User: The target is UPF0102 protein EDC28_101475, from Gammaproteobacteria.

Target sequence: MLFRLFPSKTAKGRHFEQDAERWLIKQGLSAVARNVRYRGGELDLVMRDGPLWVFVEVKYRQQQGFGGAHHAISQAQQQRLWQSARRYLAQQGLNEWDCQCRFDVMIYQGNQAPLWIKGAFDA

Starting nanobody, numbered sequentially along the chain: EVQLVESGGGLVQPGRSLTLSCAASGFTVSRHPMGWYRQAPGKQRELVAAIFGSYTDYADSVKGRFTISRDNAKNSIYLQMNSLRPEDTALYYCAAKFFSADGRTYWGQGTQVTVSS

Modelled complex:
């Protein structure tokens, strides 16, 4: 059985990213940037929670897959996200090692409320 | 408790080599970005080398001369410094990046490297 390839970023994917941004603002975070793209990587949402930089991956599922609502980020993806965050912070004149940084995941599945997983690298 | 303990610094002549070690406790080094930073007098702290999984990164000024490595069994990282120059004189720090709720970076106390004739 062939697995369906994940689609590239689309208008539907950007819709979920916009919804996630609004949802997180209601939770008290500040929006900074969306869809920050680099060679070899991308940051879906860049948010702030006071002094904390929060980089959020937005995931959605149109159909039930093999995974559950909690979805670990692979070590390869963690490396790419860290690289992208380092580049983003450097562009702001900052050093990621001197900043408070966290990587979160927002998961949309069906018509359920989104699931927000804080510190997803440790999950 | 998370701890990072650097060793291996000292006074050496230009062109010589040193190996810095950083022993970690309280966490597993292979699960976190690890790195070496240095700060020379009057300068800002700068990245020297970083390692995370199979990914490594080096400052342009040290490429080809310095090598970062990790020994998971000893829960340690190393910096092999070859062809040392006076410009490499600095306090060298080991660092570990955590991406937990508070997003902390843990720093060692530093080990001094002085390259002088």
């Amino acid at each position: 059985m062939l697995f369906r390839l994940f689609p590239s970023k689309t208008a539907k994917g950007r819709h979920f990213e916009q919804d996630a941004e609004r949802w997180l603002i209601k939770q008290g975070l500040s929006a900074v940037a969306r869809n920050v793209r680099y060679r070899g990587g991308e940051l879906d949402l860049v948010m702030r929670d006071g002094p904390l930089w929060v980089f959020v991956e937005v995931k959605y599922r149109q159909q039930q897959g093999f995974g559950g609502a909690h979805h670990a980020i692979s070590q390869a993806q963690q490396q790419r996200l860290w690289q992208s965050a380092r580049r983003y912070l450097a562009q702001q004149g900052l050093n990621e090692w001197d900043c408070q940084c966290r990587f979160d995941v927002m998961i949309y599945q069906g018509n359920q409320a989104p699931l927000w997983i804080k510190g997803a690298f440790d999950a | 408790e998370v701890q990072l303990v650097e060793s291996g610094g000292g006074l050496v002549q230009p062109g010589r080599s040193l190996t810095l070690s950083c022993a970690a406790s309280g966490f597993t080094v292979s699960r976190h970005p690890m790195g070496w930073y240095r700060q020379a007098p009057g300068k800002q702290r700068e990245l020297v080398a970083a390692i995370f999984g199979s990914y490594t990164d080096y400052a342009d000024s040290v490429k080809g001369r310095f090598t970062i490595s990790r020994d998971n069994a000893k829960n340690s990282i190393y910096l092999q410094m070859n062809s040392l120059r006076p410009e490499d004189t600095a306090l060298y720090y080991c660092a570990a990046k955590f991406f937990s709720a508070d997003g902390r970076t843990y720093w060692g106390q530093g080990t001094q490297v002085t390259v002088s004739s």

All structures and binding effects here are predictions from modelled interfaces, not measurements.

Before I order a nanobody with leucine in place of both Tyr55 and Lys97, does that hurt binding?

Reply: Yes, predicted binding suffers badly. In the parent, Tyr55 lies against the target's Trp82 and Gln83 and hydrogen-bonds to Arg86. Lys97 rests on the target's Trp97 and Cys101 and bonds to the backbone of Glu96 and Cys99. Leucine side chains cannot form such bonds, but the mutant has no reliable pose, and neither mutation can be singled out.

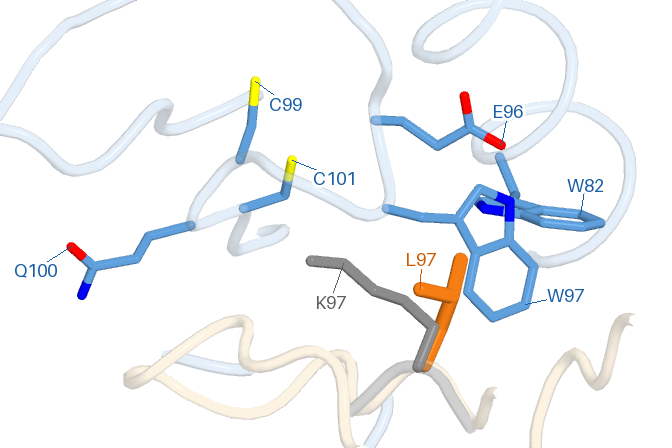
Leucine (orange) in place of Lys97 (gray), overlaid on the parent's pose, with target residues including Glu96, Trp97 and Cys99 in blue. Each close-up shows one of several predicted models, with close polar atoms joined by dashes; some don't hold up in repeat predictions, and the text doesn't count them.

User: Are arginine in place of Gly35 and glutamate in place of Gly103 bad news for binding?

Reply: Yes, very bad news in the prediction, which finds no convincing complex. The parent's Gly35 grazes target Trp97, and Gly103 forms a backbone-to-backbone hydrogen bond with target Cys101. A long, charged side chain may be hard to fit at either site.

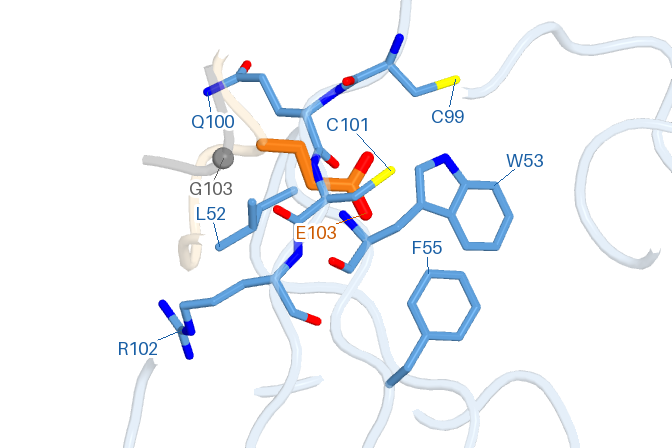
Glutamate in place of Gly103, overlaid on the parent's pose near target Gln100, Cys101 and Arg102.

User: Does the mutant with phenylalanine in place of Lys97 still hold onto the target as well as before?

Reply: No, it is predicted to hold on far less well, and its position is uncertain. Phenylalanine offers a greasy surface but cannot donate hydrogen bonds to the target backbone at Glu96 and Cys99. This suggests that lysine's charged tip, its slender shape or both matter here.

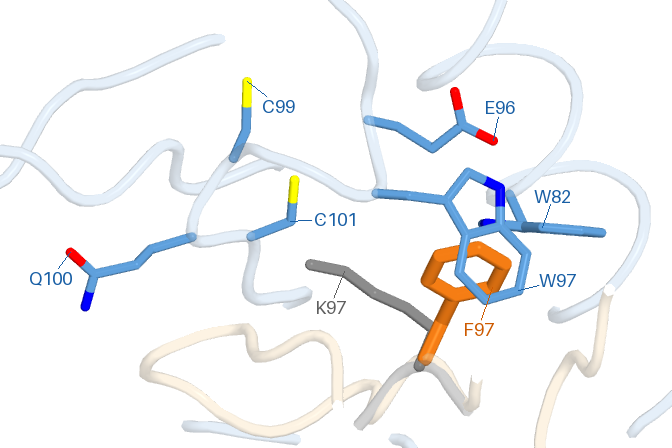
Phenylalanine in place of Lys97, overlaid on the parent's pose near target Glu96, Trp97 and Cys99.

User: What's the likely effect of asparagine in place of Asp57 with arginine in place of Gly103?

Reply: Likely no real change in predicted binding, so the parent stays. Asn57 trades a salt bridge with target Arg86 for packing against it and a hydrogen bond to Gln83. Arg103 meets target Leu52, but loses the backbone bond to Cys101 and approaches the similarly charged Arg102. The binder's Tyr55 also shifts from target Trp82 and Arg86 toward Gln79 and Arg80. Gains and losses may cancel.

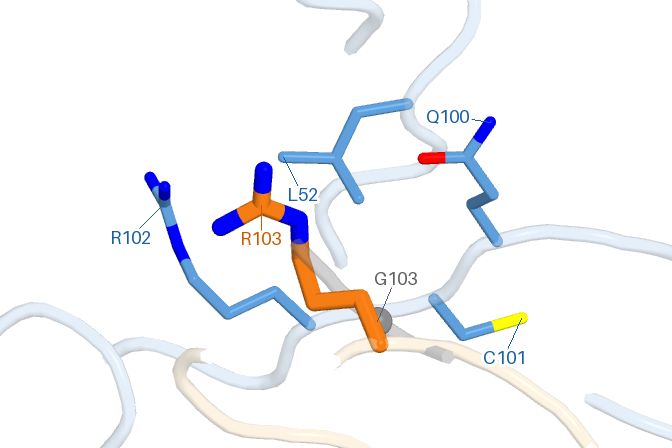
Arginine in place of Gly103, with target Leu52, Gln100, Cys101 and Arg102.

User: Before isoleucine in place of Phe99 goes on the order sheet, does it hurt binding?

Reply: Yes, computed binding suffers greatly, and no dependable pose emerges. The parent's Phe99 nestles among the target's Trp82, Cys101, Phe103 and Phe121. Isoleucine is also hydrophobic, but its shorter, branched shape probably cannot fill this largely aromatic pocket as a flat ring does.

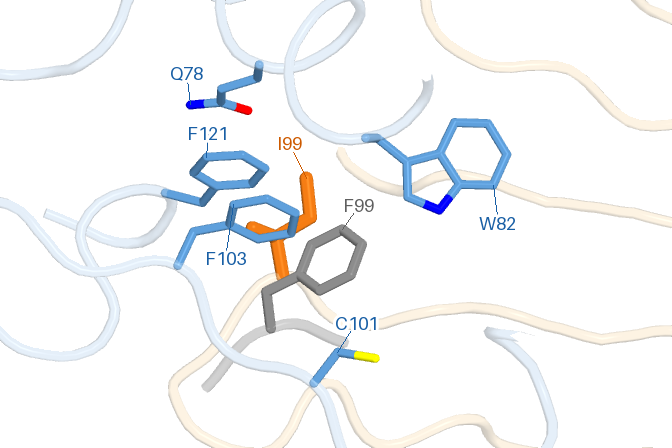
Isoleucine in place of Phe99, overlaid on the parent's pose near target Trp82, Phe103 and Phe121.

User: Is tyrosine in place of Phe52 bad news?

Reply: No, it is predicted to be neither good nor bad, and it is not kept. The ring still lies against target Gln78, Gln79 and Trp82, and now reaches Phe121 and hydrogen-bonds to Gln78. The binder's Ser30 loses its backbone bond to target Gln75, which may offset those additions.

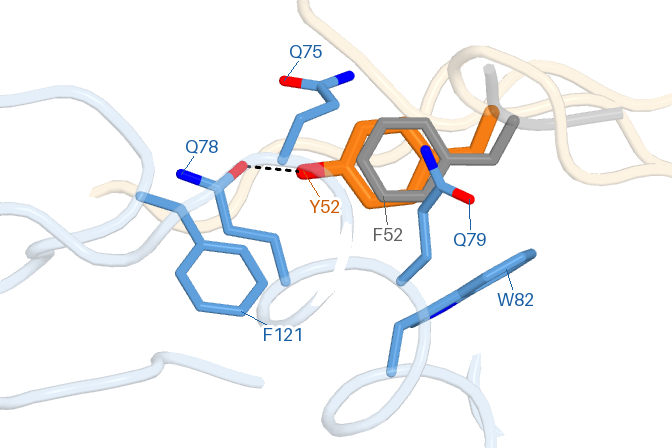
Tyrosine in place of Phe52, with target Gln78, Gln79, Trp82 and Phe121.

User: With phenylalanine in place of Gly35 and serine in place of Phe99, does the nanobody hold on as well?

Reply: No, its modelled grip is much weaker, with no trustworthy placement. Small, polar serine would leave the target pocket around Phe103 and Phe121 largely empty, while a ring at binder position 35 could crowd target Trp97. Either might account for the loss.

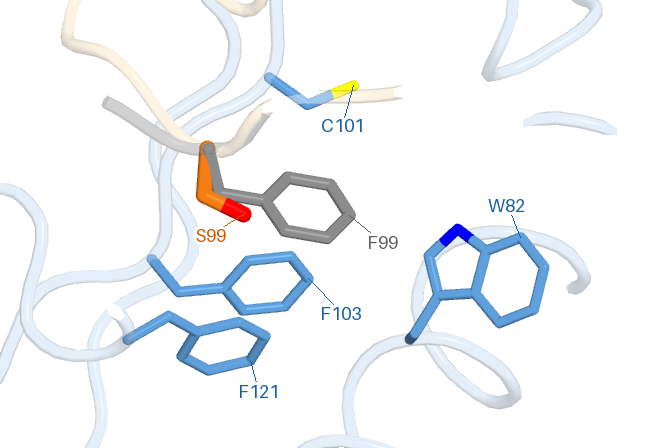
Serine in place of Phe99, overlaid on the parent's pose near target Trp82, Phe103 and Phe121.

User: What should I expect from tyrosine in place of Asp57 and glycine in place of Lys97?

Reply: A large predicted loss in binding. There is no credible complex to inspect, but tyrosine cannot keep the salt bridge to target Arg86, and glycine removes the side chain that reaches target Glu96, Trp97 and Cys99. The earlier result with phenylalanine makes the missing lysine a plausible cause.

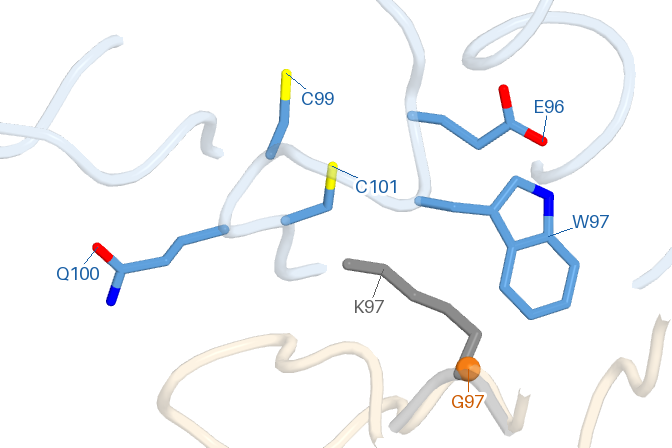
Glycine in place of Lys97, overlaid on the parent's pose near target Glu96, Trp97 and Cys99.

User: Before I order phenylalanine in place of Gly53, tell me: does it hurt binding?

Reply: No, it is actually predicted to help, and this mutant becomes the parent. Gly53, in CDR2, only skims target Gln75 and Gln79, whereas the new ring lies against Gln75, Gln78 and Gln79. Glutamines are polar, but their methylene groups and flat amides can support a ring. Covering this helical surface apparently outweighs losing the backbone bond from binder Ser30 to target Gln75.

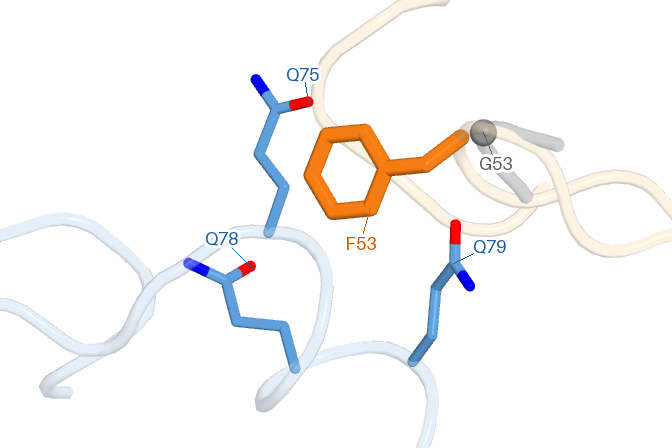
Phenylalanine in place of Gly53, with target Gln75, Gln78 and Gln79.

User: On this new parent, is isoleucine in place of Phe99 bad news?

Reply: Yes, predicted binding again drops steeply, leaving no reliable pose. The added ring in CDR2 does not seem to compensate for removing the one that CDR3 sets among target Trp82, Cys101, Phe103 and Phe121.

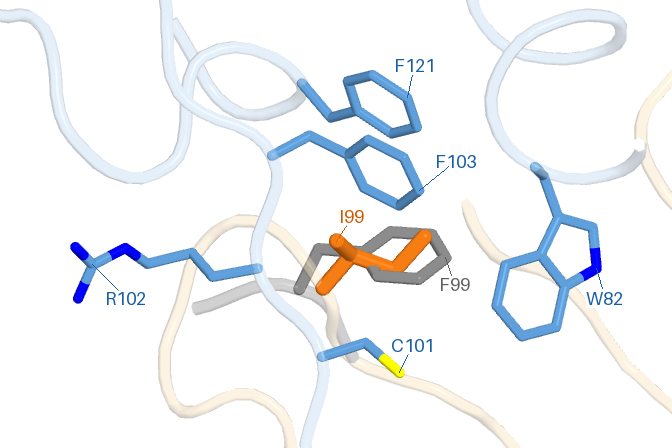
Isoleucine in place of Phe99, overlaid on the parent's pose near target Trp82, Cys101, Phe103 and Phe121.

User: Does the mutant with serine in place of Pro33 and glutamate in place of Asp57 hold on as well?

Reply: No, it is expected to hold on less well. Ser33 hydrogen-bonds to target Trp82 where proline packs against it. Glu57 keeps the salt bridge to target Arg86, but binder Tyr55 loses its bond to that arginine. The cost could come from poorer packing on the tryptophan, rearrangement around the longer acid, or both.

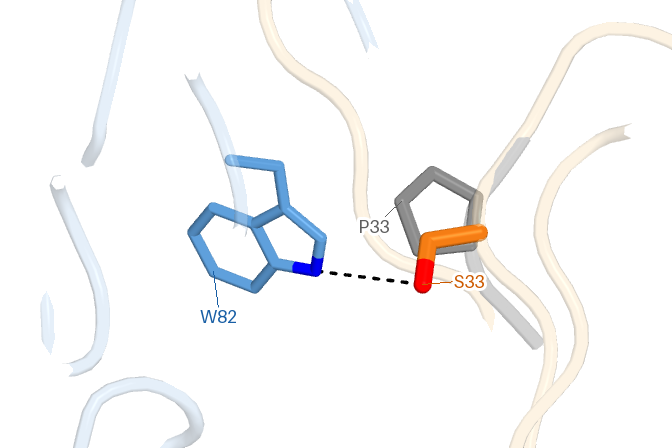
Serine in place of Pro33, with target Trp82.

User: What's the likely effect of threonine in place of Ser100?

Reply: No real change is predicted, and serine stays. Both residues make only glancing contact with target Cys101, Arg102 and Asp122, so the extra methyl group seems to find little to engage.

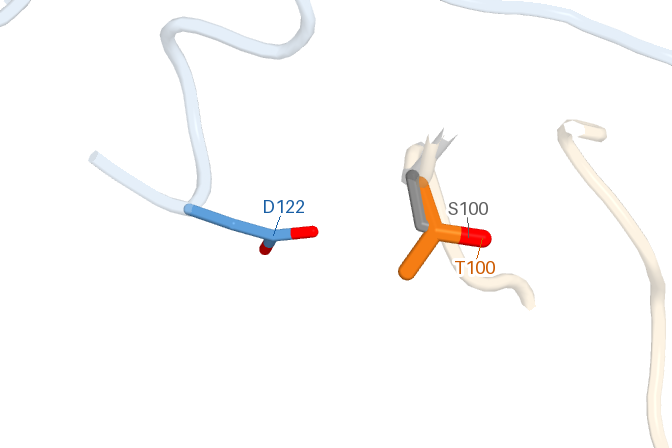
Threonine in place of Ser100, with target Asp122.

User: Before I order phenylalanine in place of Arg31 with arginine in place of Ser54, do they hurt binding?

Reply: Yes, predicted binding suffers severely, and the mutant cannot be placed with confidence. The parent's Arg31 hydrogen-bonds to the backbone of target Phe121, and Ser54 bonds to target Gln79 through both backbone and side chain. Phenylalanine cannot replace arginine's bond, and arginine may be too bulky for serine's site, but their separate effects are unknown.

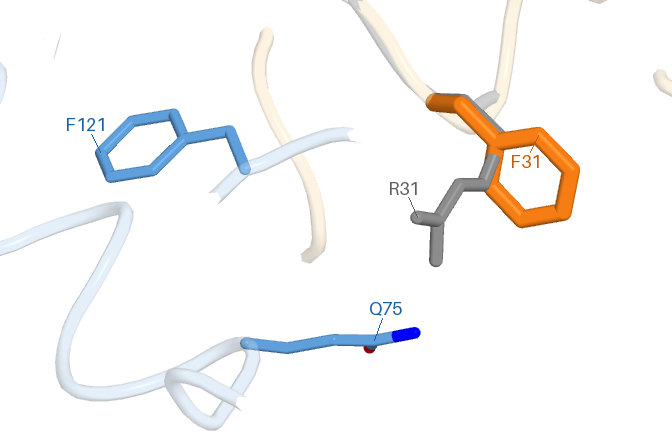
Phenylalanine in place of Arg31, overlaid on the parent's pose near target Gln75 and Phe121.

User: Are histidine in place of Phe53 and isoleucine in place of Phe99 bad news?

Reply: Yes, very bad news for computed binding, with no clear bound arrangement. Isoleucine at binder position 99 is already damaging alone, probably through a poorer fit in the aromatic pocket. This mutant therefore says little about how histidine suits target Gln75, Gln78 and Gln79.

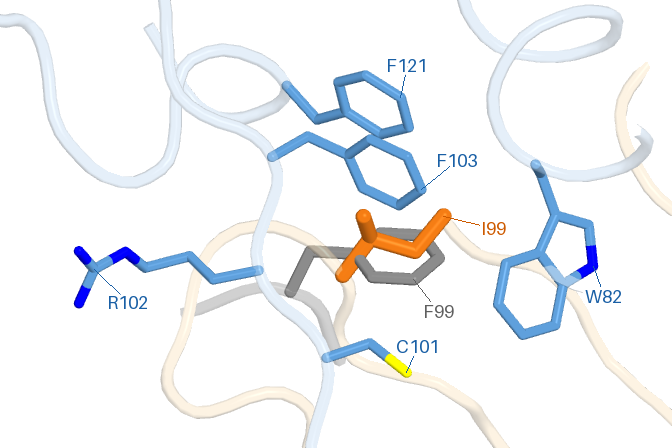
Isoleucine in place of Phe99, overlaid on the parent's pose near target Trp82, Arg102, Phe103 and Phe121.

User: With arginine in place of His32 and tryptophan in place of Tyr55, does the nanobody still hold on as well?

Reply: Yes, and even better in the prediction, so both mutations join Phe53 in the parent. His32 hardly reaches target Asp122, while the longer, positive arginine forms a salt bridge with it. Trp55 keeps tyrosine's packing on target Gln79 and Gln83, lies against Arg86 instead of hydrogen-bonding to it, and gains a bond to Gln83. Charge pairing and the broader ring may both contribute.

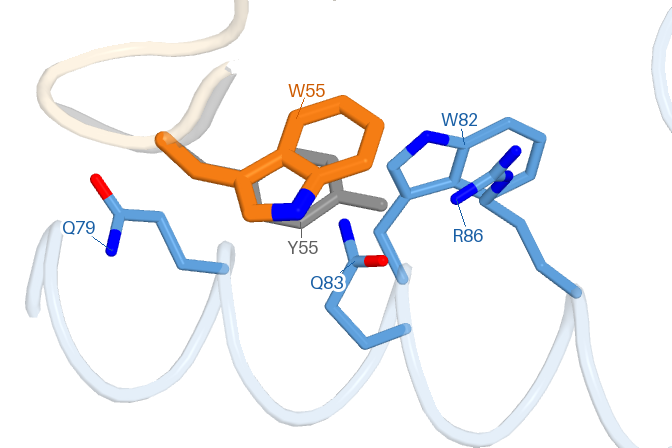
Tryptophan in place of Tyr55, with target Gln79, Trp82, Gln83 and Arg86.

User: What's the likely effect of leucine in place of Phe52 and arginine in place of Phe98?

Reply: Likely a large loss, according to the prediction. Leu52 still meets target Gln79 and Trp82 but no longer Gln78. Arg98, like the phenylalanine, only brushes target Cys101, and it adds a faint contact with Asp122. Binder Trp55 and Lys97 even gain contacts with target Trp82 and Glu96, respectively, so the contacts do not explain a drop this big.

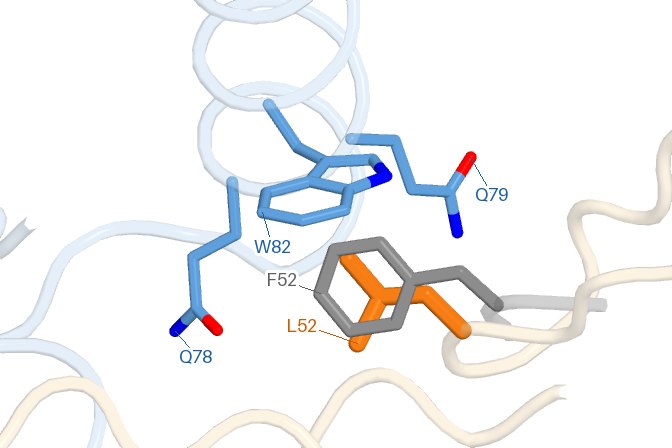
Leucine in place of Phe52, with target Gln78, Gln79 and Trp82.

User: Before I add threonine in place of Ser54 to the order, does it hurt binding?

Reply: No, it is predicted to be essentially neutral, and the parent is unchanged. Threonine retains a hydroxyl and the same backbone and side-chain bonds to target Gln79, which probably explains the tolerance.

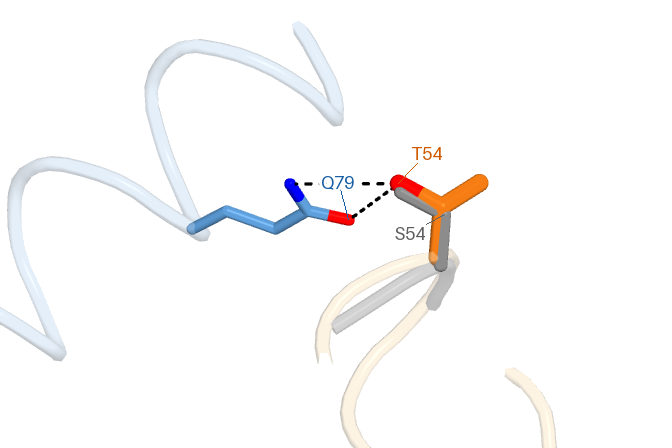
Threonine in place of Ser54, with target Gln79.

User: Are tyrosine in place of Trp55 and asparagine in place of Thr105 bad news?

Reply: Yes, modelled binding weakens. Tyr55 regains its bond to target Arg86 and touches Trp82, but gives up the packing on Arg86 and the bond to Gln83. Asn105 keeps threonine's bond to the backbone of target Trp97 without packing against that residue. Binder Lys97 shifts from target Trp82 toward Glu96, and binder Gly103 loses its backbone bond to target Cys101. Either mutation could be responsible.

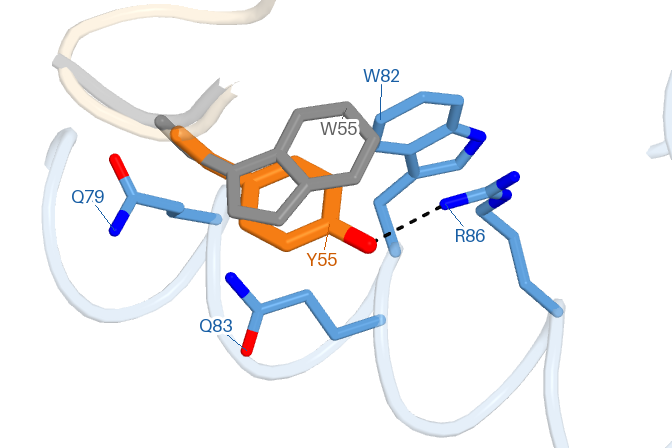
Tyrosine in place of Trp55, with target Gln79, Trp82, Gln83 and Arg86.

User: Which design comes out best overall?

Reply: The one with arginine in place of His32, phenylalanine in place of Gly53 and tryptophan in place of Tyr55. It is predicted to bind far better than the starting nanobody, with moderate confidence in the modelled interface.

Final sequence: EVQLVESGGGLVQPGRSLTLSCAASGFTVSRRPMGWYRQAPGKQRELVAAIFFSWTDYADSVKGRFTISRDNAKNSIYLQMNSLRPEDTALYYCAAKFFSADGRTYWGQGTQVTVSS

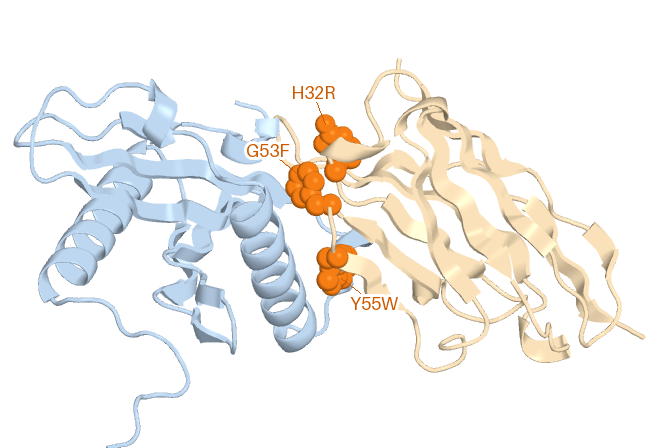
The whole final complex, with the target pale blue, the binder pale orange and the side chains that differ from the start as orange spheres.

User: What does this target want from a binder?

Reply: In CDR3, the predictions favor phenylalanine at 99, for the pocket formed by target Trp82, Cys101, Phe103 and Phe121, and lysine at 97, lying along target Trp97 and bonding to the nearby backbone. That tryptophan is also surrounded by the binder's Pro33, Tyr37, Ala95, Thr105 and Trp107, whose individual contributions remain unclear.

Along the target's helical face from Gln75 to Arg86, they favor aromatic rings at binder positions 52, 53 and 55, with the clearest evidence for Phe53. Phenylalanine or tyrosine serves at 52, and serine or threonine at 54. The best model also pairs binder Arg32, Arg45 and Asp57 with target Asp122, Asp98 and Arg86, respectively, although one mutant loses the Asp57 bridge at no net predicted cost.

The predictions argue most directly against a branched aliphatic side chain such as isoleucine at binder position 99 and a phenyl ring at 97. With less certainty, because those mutations come in pairs, they also discourage bulky residues at 35 and giving up the packing of Pro33, Phe52 or Thr105.